The binder, an antibody Fv, covered a mostly helical surface of acylphosphatase. Two helices and the neighbouring loops presented a mix of charged, aromatic and aliphatic side chains to its heavy chain (HC) and light chain (LC).

Target sequence: MRRAHVKIYGKVQGVWFRAHTKEMADKLGIKGWVRNVPDGSVEAVFEGDDEAVEEIIKWCHHGPPLARVDKVEVSYGKPKGEKDFRIIY

Starting design: VH: QVQLVQSGAEVKKPGASVKVSCKASGYTSKFYNINWMRQAPGQGLEWMGWILAYNGNTKYADKFQGRVTFTLDTSISTAYMELSRLRSDDTAVYYCARSDLVYGLLEYWGQGTLVTVSS VL: DVVMTQSPLSLPVTLGQPASISCRSSQSLYGGGVGRDLHWYLQKPGQSPQLLIYKVSNRASGVPDRFSGSGSGTDFTLKISRVEAEDVGVYYCMQSTPSTATFGQGTKLEIK

Folding the sequences together gives this model.
Amino acid sequence: MRRAHVKIYGKVQGVWFRAHTKEMADKLGIKGWVRNVPDGSVEAVFEGDDEAVEEIIKWCHHGPPLARVDKVEVSYGKPKGEKDFRIIY
Amino acid sequence: QVQLVQSGAEVKKPGASVKVSCKASGYTSKFYNINWMRQAPGQGLEWMGWILAYNGNTKYADKFQGRVTFTLDTSISTAYMELSRLRSDDTAVYYCARSDLVYGLLEYWGQGTLVTVSS
Amino acid sequence: DVVMTQSPLSLPVTLGQPASISCRSSQSLYGGGVGRDLHWYLQKPGQSPQLLIYKVSNRASGVPDRFSGSGSGTDFTLKISRVEAEDVGVYYCMQSTPSTATFGQGTKLEIK
């Protein structure tokens, strides 16, 4: 079980990044959230099994079909008991 | 090299169930889906859904929801598709295929399993 | 639900001539709140389907360069610049998201 805070930079808004992230998270059993940030980046929290969290972070480096991902910043913290995965605004 | 080997042909009566197996080999990662498709005689491909090898999570196409169940036996790297309350129009070749988690590319396909439903 | 419509459904072609297959989706692959990918498969007679083109225009491993894919939005095309006897079979387009997929009805390519 681990918690990751992720910030994703590039052409990452307006390309269905949040929708694809939720599909991936639900498939992998990951809890947390994803949002667009006013600076143009995408921000997410992933909480779940260690392997699953690393797998979704690996996906974030590629993103959905229309995205261009320039950088992914990752920091880890203590699990907080996230109950679902949500797109927040 | 990834290979998917399916169980042999089956003949069933209406109202019965069928369980088709799909054994994966030559693969070490658990991060893939086993998809199921069917193809009625002379007809096109129809996607039925998937099961994720990593955790057993499933997705069923709306048409099959309530009649189909996907399961795994991870000890033998085998996925199963069970279709219940069979009708004559369920006669088809059933395929399993492995896909990645992201793009849904059906890159590796089993050889197909003919299921015939007749009275 | 997204519906994928192929045309033609039957495509007789003379050996050595070009062929073109159309695939149209009921919704834009980049609209409706979910980005979607478009792929092409070939099912040769008596065989399982095999991946031909992925993500609109990328050839799968071992696929000859006479095959090309293009398109955007709702309209996608598979082209064969020069049909060979081994190209006979049924061609399917497929759209996908991480959780769902839909095939077109198929286009049967035959040598006349």

Residues are numbered sequentially along each chain, not by an antibody scheme. Binder residues carry the prefix HC or LC, and the others belong to the target. At the start, the LC lay over H20 and E23 in the first helix and the loop residues W16, P65 and L66. The HC covered M24, L28, D49 and the second helix from E51 to W59. Both chains met K27.

All structures and binding outcomes here were computed, and none was measured. Each variant was made from, and compared with, the working design, meaning the best one up to that point.

## Variant 1: LC Y30V

LC Y30, in CDR-L1, rested against W16 and L66. Replacing it with valine was predicted to be tolerated, and the working design stayed as it was. Valine kept the L66 contact but no longer reached W16, which suggests that packing the ring against the tryptophan added little.

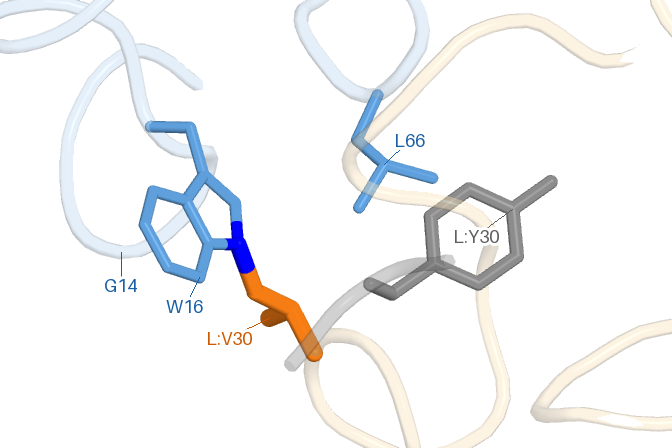
LC Y30V beside G14, W16 and L66, with the old side chain in gray, the new one in orange and target residues in blue. Dashes in these pictures mark polar contacts in a single prediction; a bond that most other predictions lack is treated as absent in the text.

## Variant 2: HC K30R

The CDR-H1 lysine HC K30 formed a salt bridge with E51. With arginine there, computed binding was about the same, and the mutation was not kept. The bridge persisted, and LC Y30 gained a backbone hydrogen bond to W16. Either long, positive side chain seemed able to serve the glutamate.

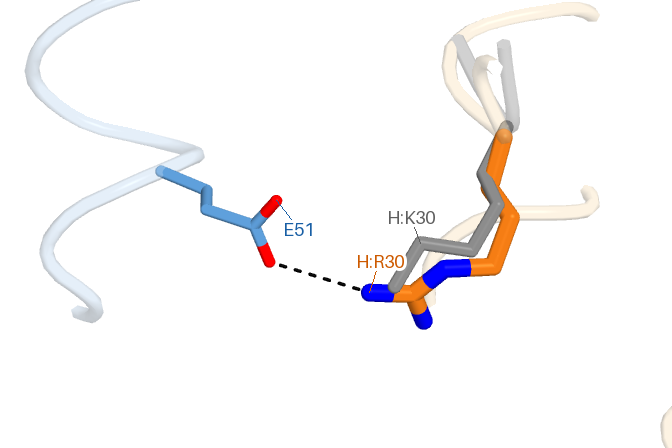
HC K30R shown with target residue E51.

## Variant 3: LC S99I

In CDR-L3, LC S99 hydrogen-bonded to E23 through its backbone. The isoleucine variant was predicted to bind about as well as the working design, which kept its serine. Isoleucine lay against E23 in place of the hydrogen bond, while HC L52 lost touch with L28 and HC L101 with K27. The new packing may have offset those losses.

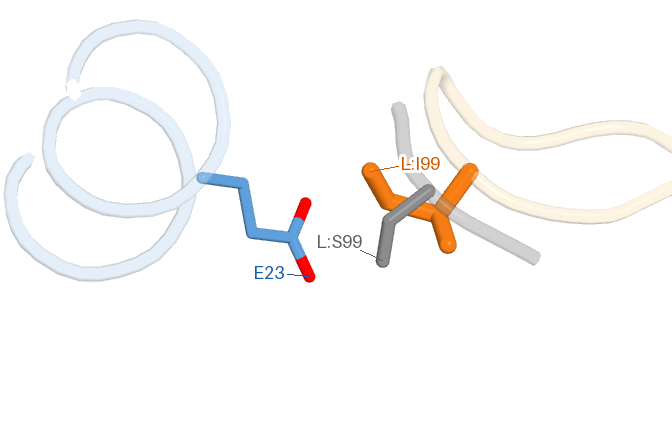
LC S99I next to target residue E23.

## Variant 4: LC Y30E

This mutation put a negative charge in place of the tyrosine that touched W16 and L66. It was expected to leave affinity essentially unchanged and was not carried forward. Glutamate still contacted L66, and its backbone hydrogen-bonded to W16. Elsewhere, LC S99 gained a hydrogen bond to E23 and HC L101 came away from K27. As with valine, the position appeared not to need an aromatic ring.

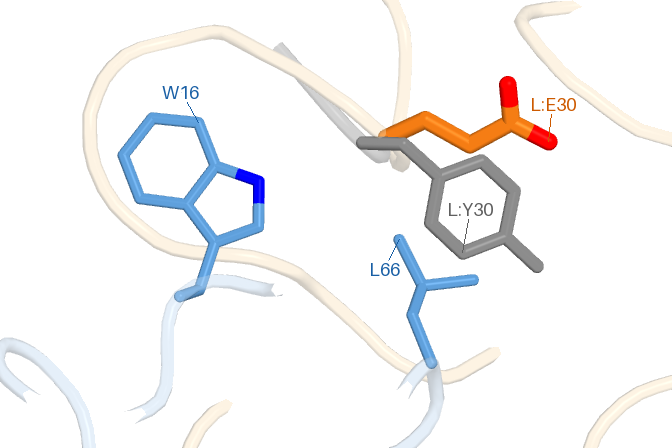
LC Y30E with W16 and L66 of the target.

## Variant 5: HC N33W

HC N33, in CDR-H1, only grazed K27. The much larger tryptophan was predicted to bind worse and was dropped. Its ring settled against K27, but HC L52 and HC L101 lost their contacts with that lysine. HC L101 touched L28 and E55 instead, and LC S99 added a hydrogen bond to E23. The indole probably crowded a space where the neighbouring residues already fitted.

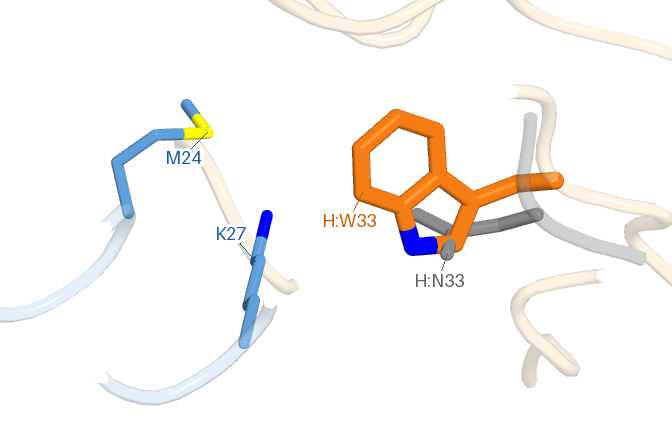
HC N33W near target residues M24 and K27.

## Variant 6: HC Y103T

Threonine replaced HC Y103, a CDR-H3 residue in light contact with H62 and G63. Computed binding hardly moved, and the tyrosine stayed. Threonine made no lasting contact with the target, so the ring seemed to have contributed little in this design.

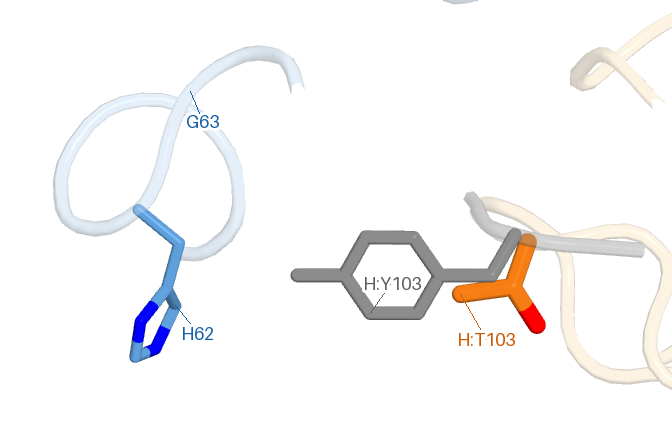
HC Y103T alongside H62 and G63 of the target.

## Variant 7: HC Y54T

HC Y54, in CDR-H2, hydrogen-bonded to D49 and leaned on A52. Shortening it to threonine was expected to reduce affinity, and the mutation was set aside. Threonine held neither contact. HC K30 gained packing against E51 and LC S99 a hydrogen bond to E23, while HC L101 lost its backbone bond to K27. These shifts apparently did not make up for leaving D49 without its partner.

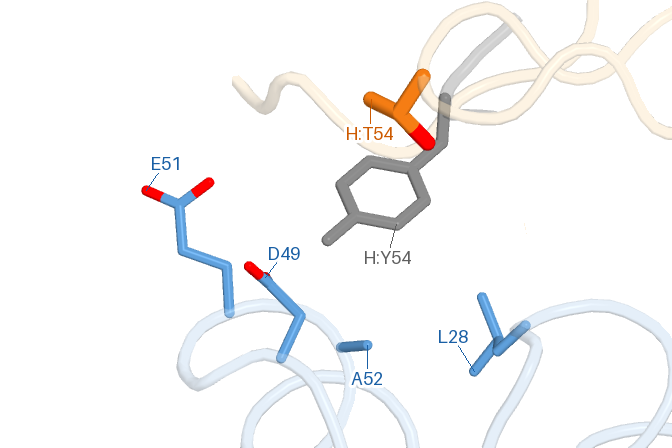
HC Y54T with target residues L28, D49, E51 and A52.

## Variant 8: HC Y54H

Histidine, a smaller polar ring, next replaced the same tyrosine beside D49 and A52. This variant was expected to be a weaker binder and was not adopted. Histidine kept a hydrogen bond to D49 but lost the A52 contact, and LC S99 engaged E23 more closely. A hydrogen bond to the aspartate was, it seems, not enough by itself to match tyrosine.

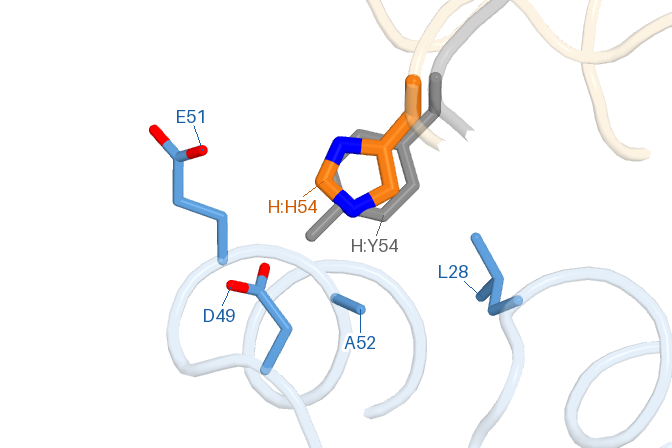
HC Y54H facing L28, D49, E51 and A52 of the target.

## Variant 9: HC Y54G

Glycine removed altogether the side chain that had reached D49 and A52. Computed binding went up, and HC Y54G entered the working design.

Glycine had no stable contact of its own, but nearby CDR-H1 engaged the target differently. HC K30 formed a salt bridge with D49 and lay along E51, and HC F31 touched D49 in place of E55. HC L101 lost its contacts with K27. The vacated space, or glycine's backbone freedom, probably let D49 take a charged partner, a pairing that neither threonine nor histidine had produced.

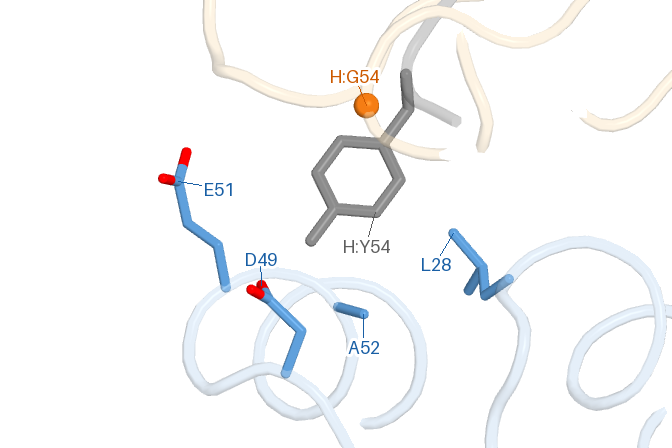
HC Y54G and the target patch of L28, D49, E51 and A52.

## Variant 10: HC G104M

HC G104, in CDR-H3, had no persistent contact with the target. Methionine there was predicted to be damaging, so glycine remained. The new side chain merely brushed K27. HC L101 regained its backbone bond to K27 and HC V102 touched M24, but HC V102 and HC Y103 both left H62. Adding a side chain may have reshaped the loop and drawn it off that histidine.

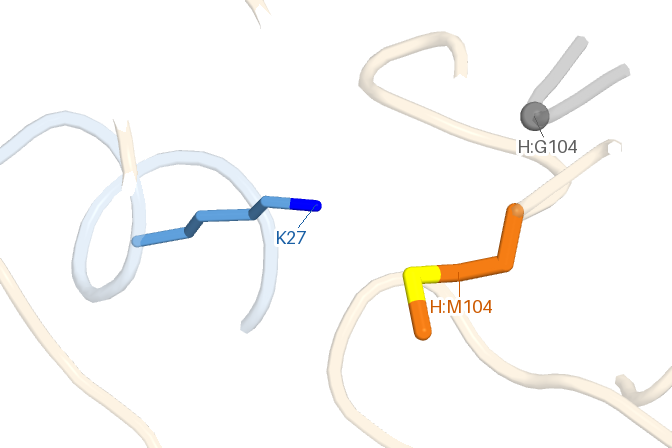
HC G104M shown with target residue K27.

## Variant 11: LC V34Y

LC V34, in CDR-L1, sat against H20. Tyrosine was predicted to be tolerated but no improvement, and it was not kept. It spread across A19, H20 and E23 and hydrogen-bonded to E23 and the backbone of A19, while LC Y30 lost its backbone bond to W16. The richer contacts did not explain the flat result, though that loss or the cost of burying polar groups may have cancelled them.

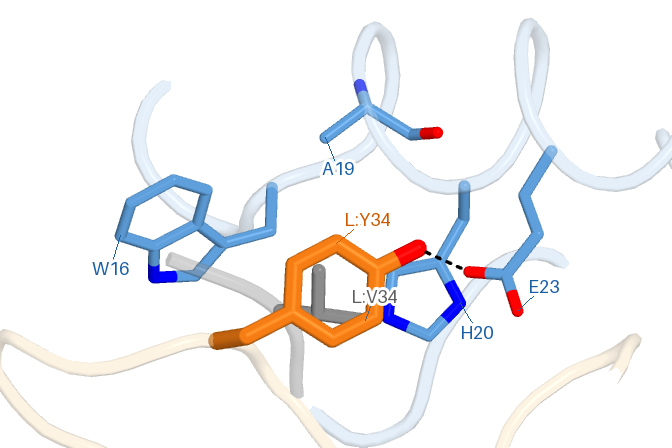
LC V34Y among target residues W16, A19, H20 and E23.

## Variant 12: HC N57G

HC N57, in CDR-H2, hydrogen-bonded to the backbone of D26 and K27 near the end of the first helix. With glycine in its place, the design was predicted to bind worse, and the asparagine was retained. Those bonds vanished and nothing replaced them. Carbonyls at a helix end often lack partners within the helix, which is probably why an amide suited this spot.

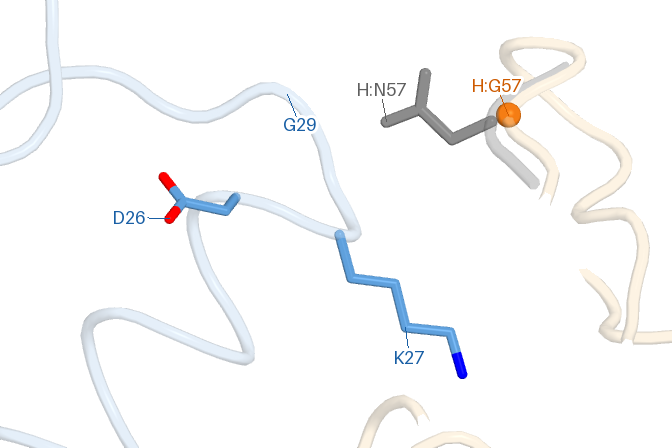
HC N57G beside D26, K27 and G29 of the target.

## Variant 13: LC P98G

LC P98, in CDR-L3, nestled against H20, E23 and M24, and its backbone hydrogen-bonded to K27. On mutation to glycine, computed binding fell sharply, and the variant was discarded. The backbone bond survived but the packing was gone, as were hydrogen bonds from HC N33 to K27 and from LC Y30 to W16. Proline likely supplied both a nonpolar surface fitted to the helix and stiffness in the loop.

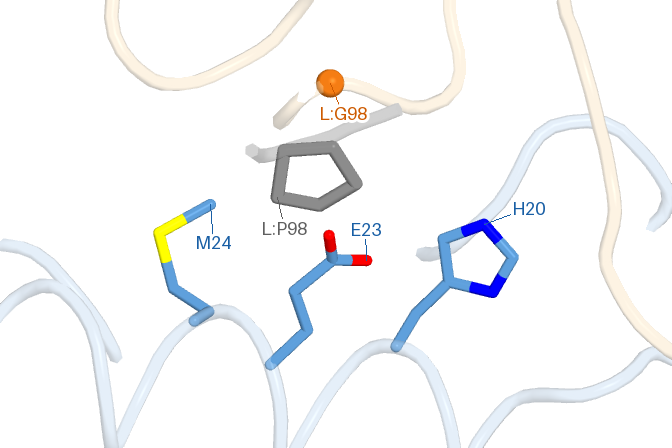
LC P98G against target residues H20, E23 and M24.

## Variant 14: HC F31M

The ring of HC F31, in CDR-H1, lay among L28, D49, E51 and A52. Exchanging it for methionine was expected to reduce affinity, so phenylalanine stayed. Methionine reached only E51, and HC V102 lost H62. New hydrogen bonds from HC S29 to E51 and from the HC L101 backbone to K27 did not compensate. A broad, rigid ring seemed to fill this site better than a flexible hydrophobic chain.

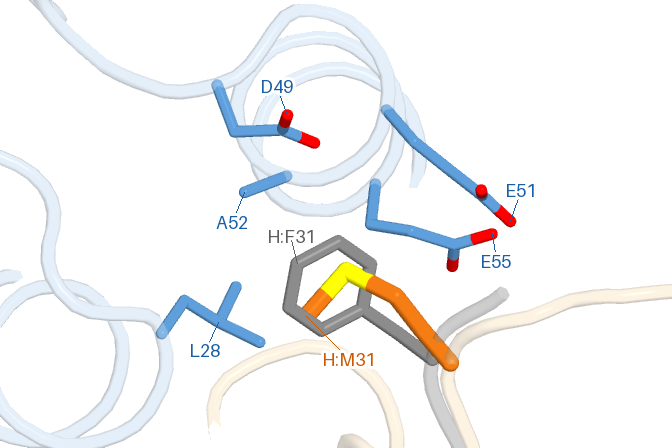
HC F31M with L28, D49, E51, A52 and E55 of the target.

## Variant 15: HC L101R

HC L101, in CDR-H3, contacted E55 in the working design. The arginine variant was expected to be a far weaker binder and was dropped. Its complex could not be modelled reliably, so there were no new contacts to interpret. Although E55 offered an opposite charge, K27 and K58 were also near, and a long cation may have fitted poorly between them.

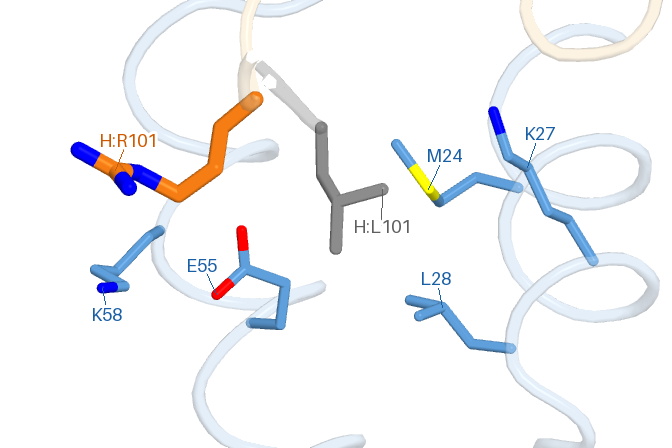
HC L101R with target residues M24, K27, L28, E55 and K58.

## Variant 16: LC G32P

LC G32, within a run of glycines in CDR-L1, made only glancing contact with W16. Proline was predicted to be advantageous, and LC G32P joined HC Y54G in the working design. Its ring rested on W16, and LC V34 extended its contacts to A19 and E23. Proline pairs well with aromatic faces, and it may also have steadied a flexible loop in a shape suited to the target.

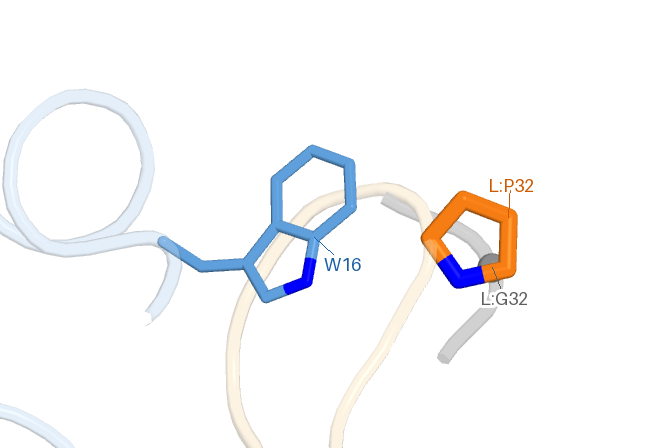
LC G32P next to target residue W16.

## Variant 17: HC N33Y

HC N33, at the fringe of K27, was changed to tyrosine. The mutation was predicted to be severely damaging and was not taken up. No dependable bound structure emerged, so contacts could not explain the result. Together with the tryptophan variant, it suggested too little room for a large aromatic side chain.

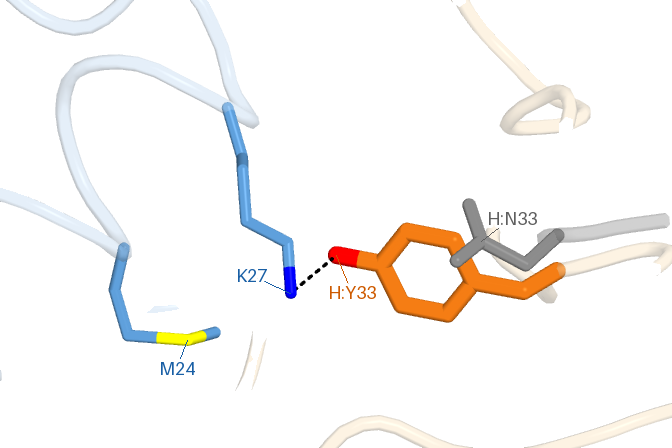
HC N33Y near M24 and K27 of the target.

## Variant 18: LC D37Y

In the working design, LC D37 of CDR-L1 just skimmed P65. With tyrosine there, the Fv was predicted to bind much worse, and the aspartate was kept. The new ring pressed against P65, but LC Y30 lost both its own P65 contact and its backbone bond to W16, and LC V34 left A19. The added bulk probably pushed the rest of the loop out of position.

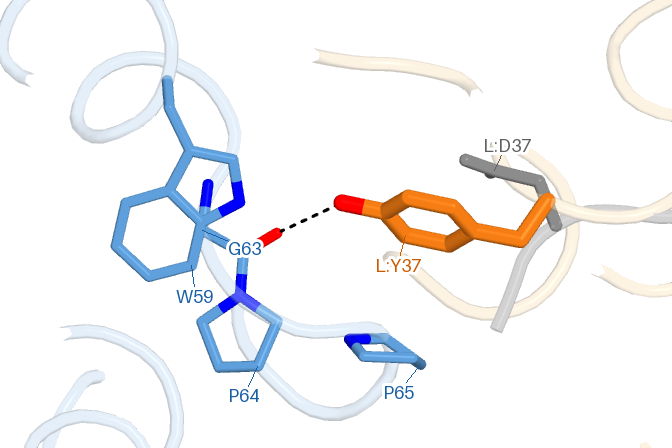
LC D37Y with target residues W59, G63, P64 and P65, the old binder superimposed on the new pose.

## The final design and what the target favors

The best design overall carried HC Y54G and LC G32P. It was predicted to bind far better than the starting design, with a confidently modelled interface.

Final design: VH: QVQLVQSGAEVKKPGASVKVSCKASGYTSKFYNINWMRQAPGQGLEWMGWILAGNGNTKYADKFQGRVTFTLDTSISTAYMELSRLRSDDTAVYYCARSDLVYGLLEYWGQGTLVTVSS VL: DVVMTQSPLSLPVTLGQPASISCRSSQSLYGPGVGRDLHWYLQKPGQSPQLLIYKVSNRASGVPDRFSGSGSGTDFTLKISRVEAEDVGVYYCMQSTPSTATFGQGTKLEIK

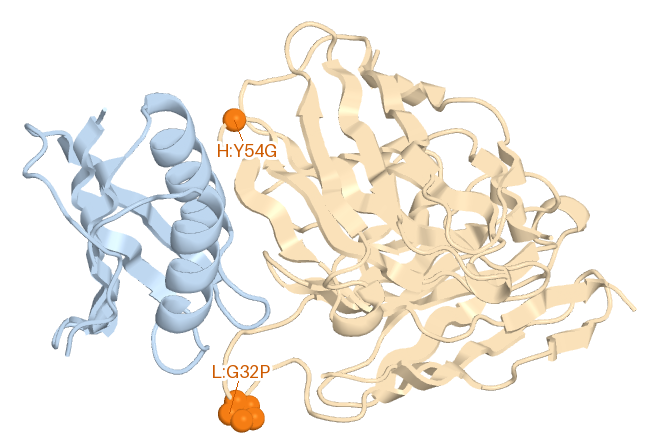
The whole final complex, with the target in pale blue, the binder in pale orange and side chains that differ from the start as orange spheres.

The predictions favored a binder that enclosed the first helix from both chains. On the LC side, this meant proline at LC 98 against H20, E23 and M24, with LC T97 and LC S99 hydrogen-bonding to E23. On the HC side, the hydrophobic HC W50 and HC L52 lay against K27, while the amides of HC N55 and HC N57 bonded to its backbone.

Along the second helix, the favored arrangement was an aromatic ring at HC 31, a positive side chain at HC 30, and glycine at HC 54, which appeared to give both access to D49. HC L101 and HC V102 added aliphatic contacts with E55, W59 and H62. At W16, proline at LC 32 was preferred to glycine. LC 30, LC 34, LC 99 and HC 103 accepted the substitutions tried without predicted gain.

The predictions argued against large aromatics at HC 33 or LC 37, arginine at HC 101, methionine at HC 31 or HC 104, threonine or histidine at HC 54, and glycine at HC 57 or LC 98. Extra contacts at the mutated residue were a poor guide by themselves, and the favored mutations were ones that also brought neighbouring binder residues onto the target.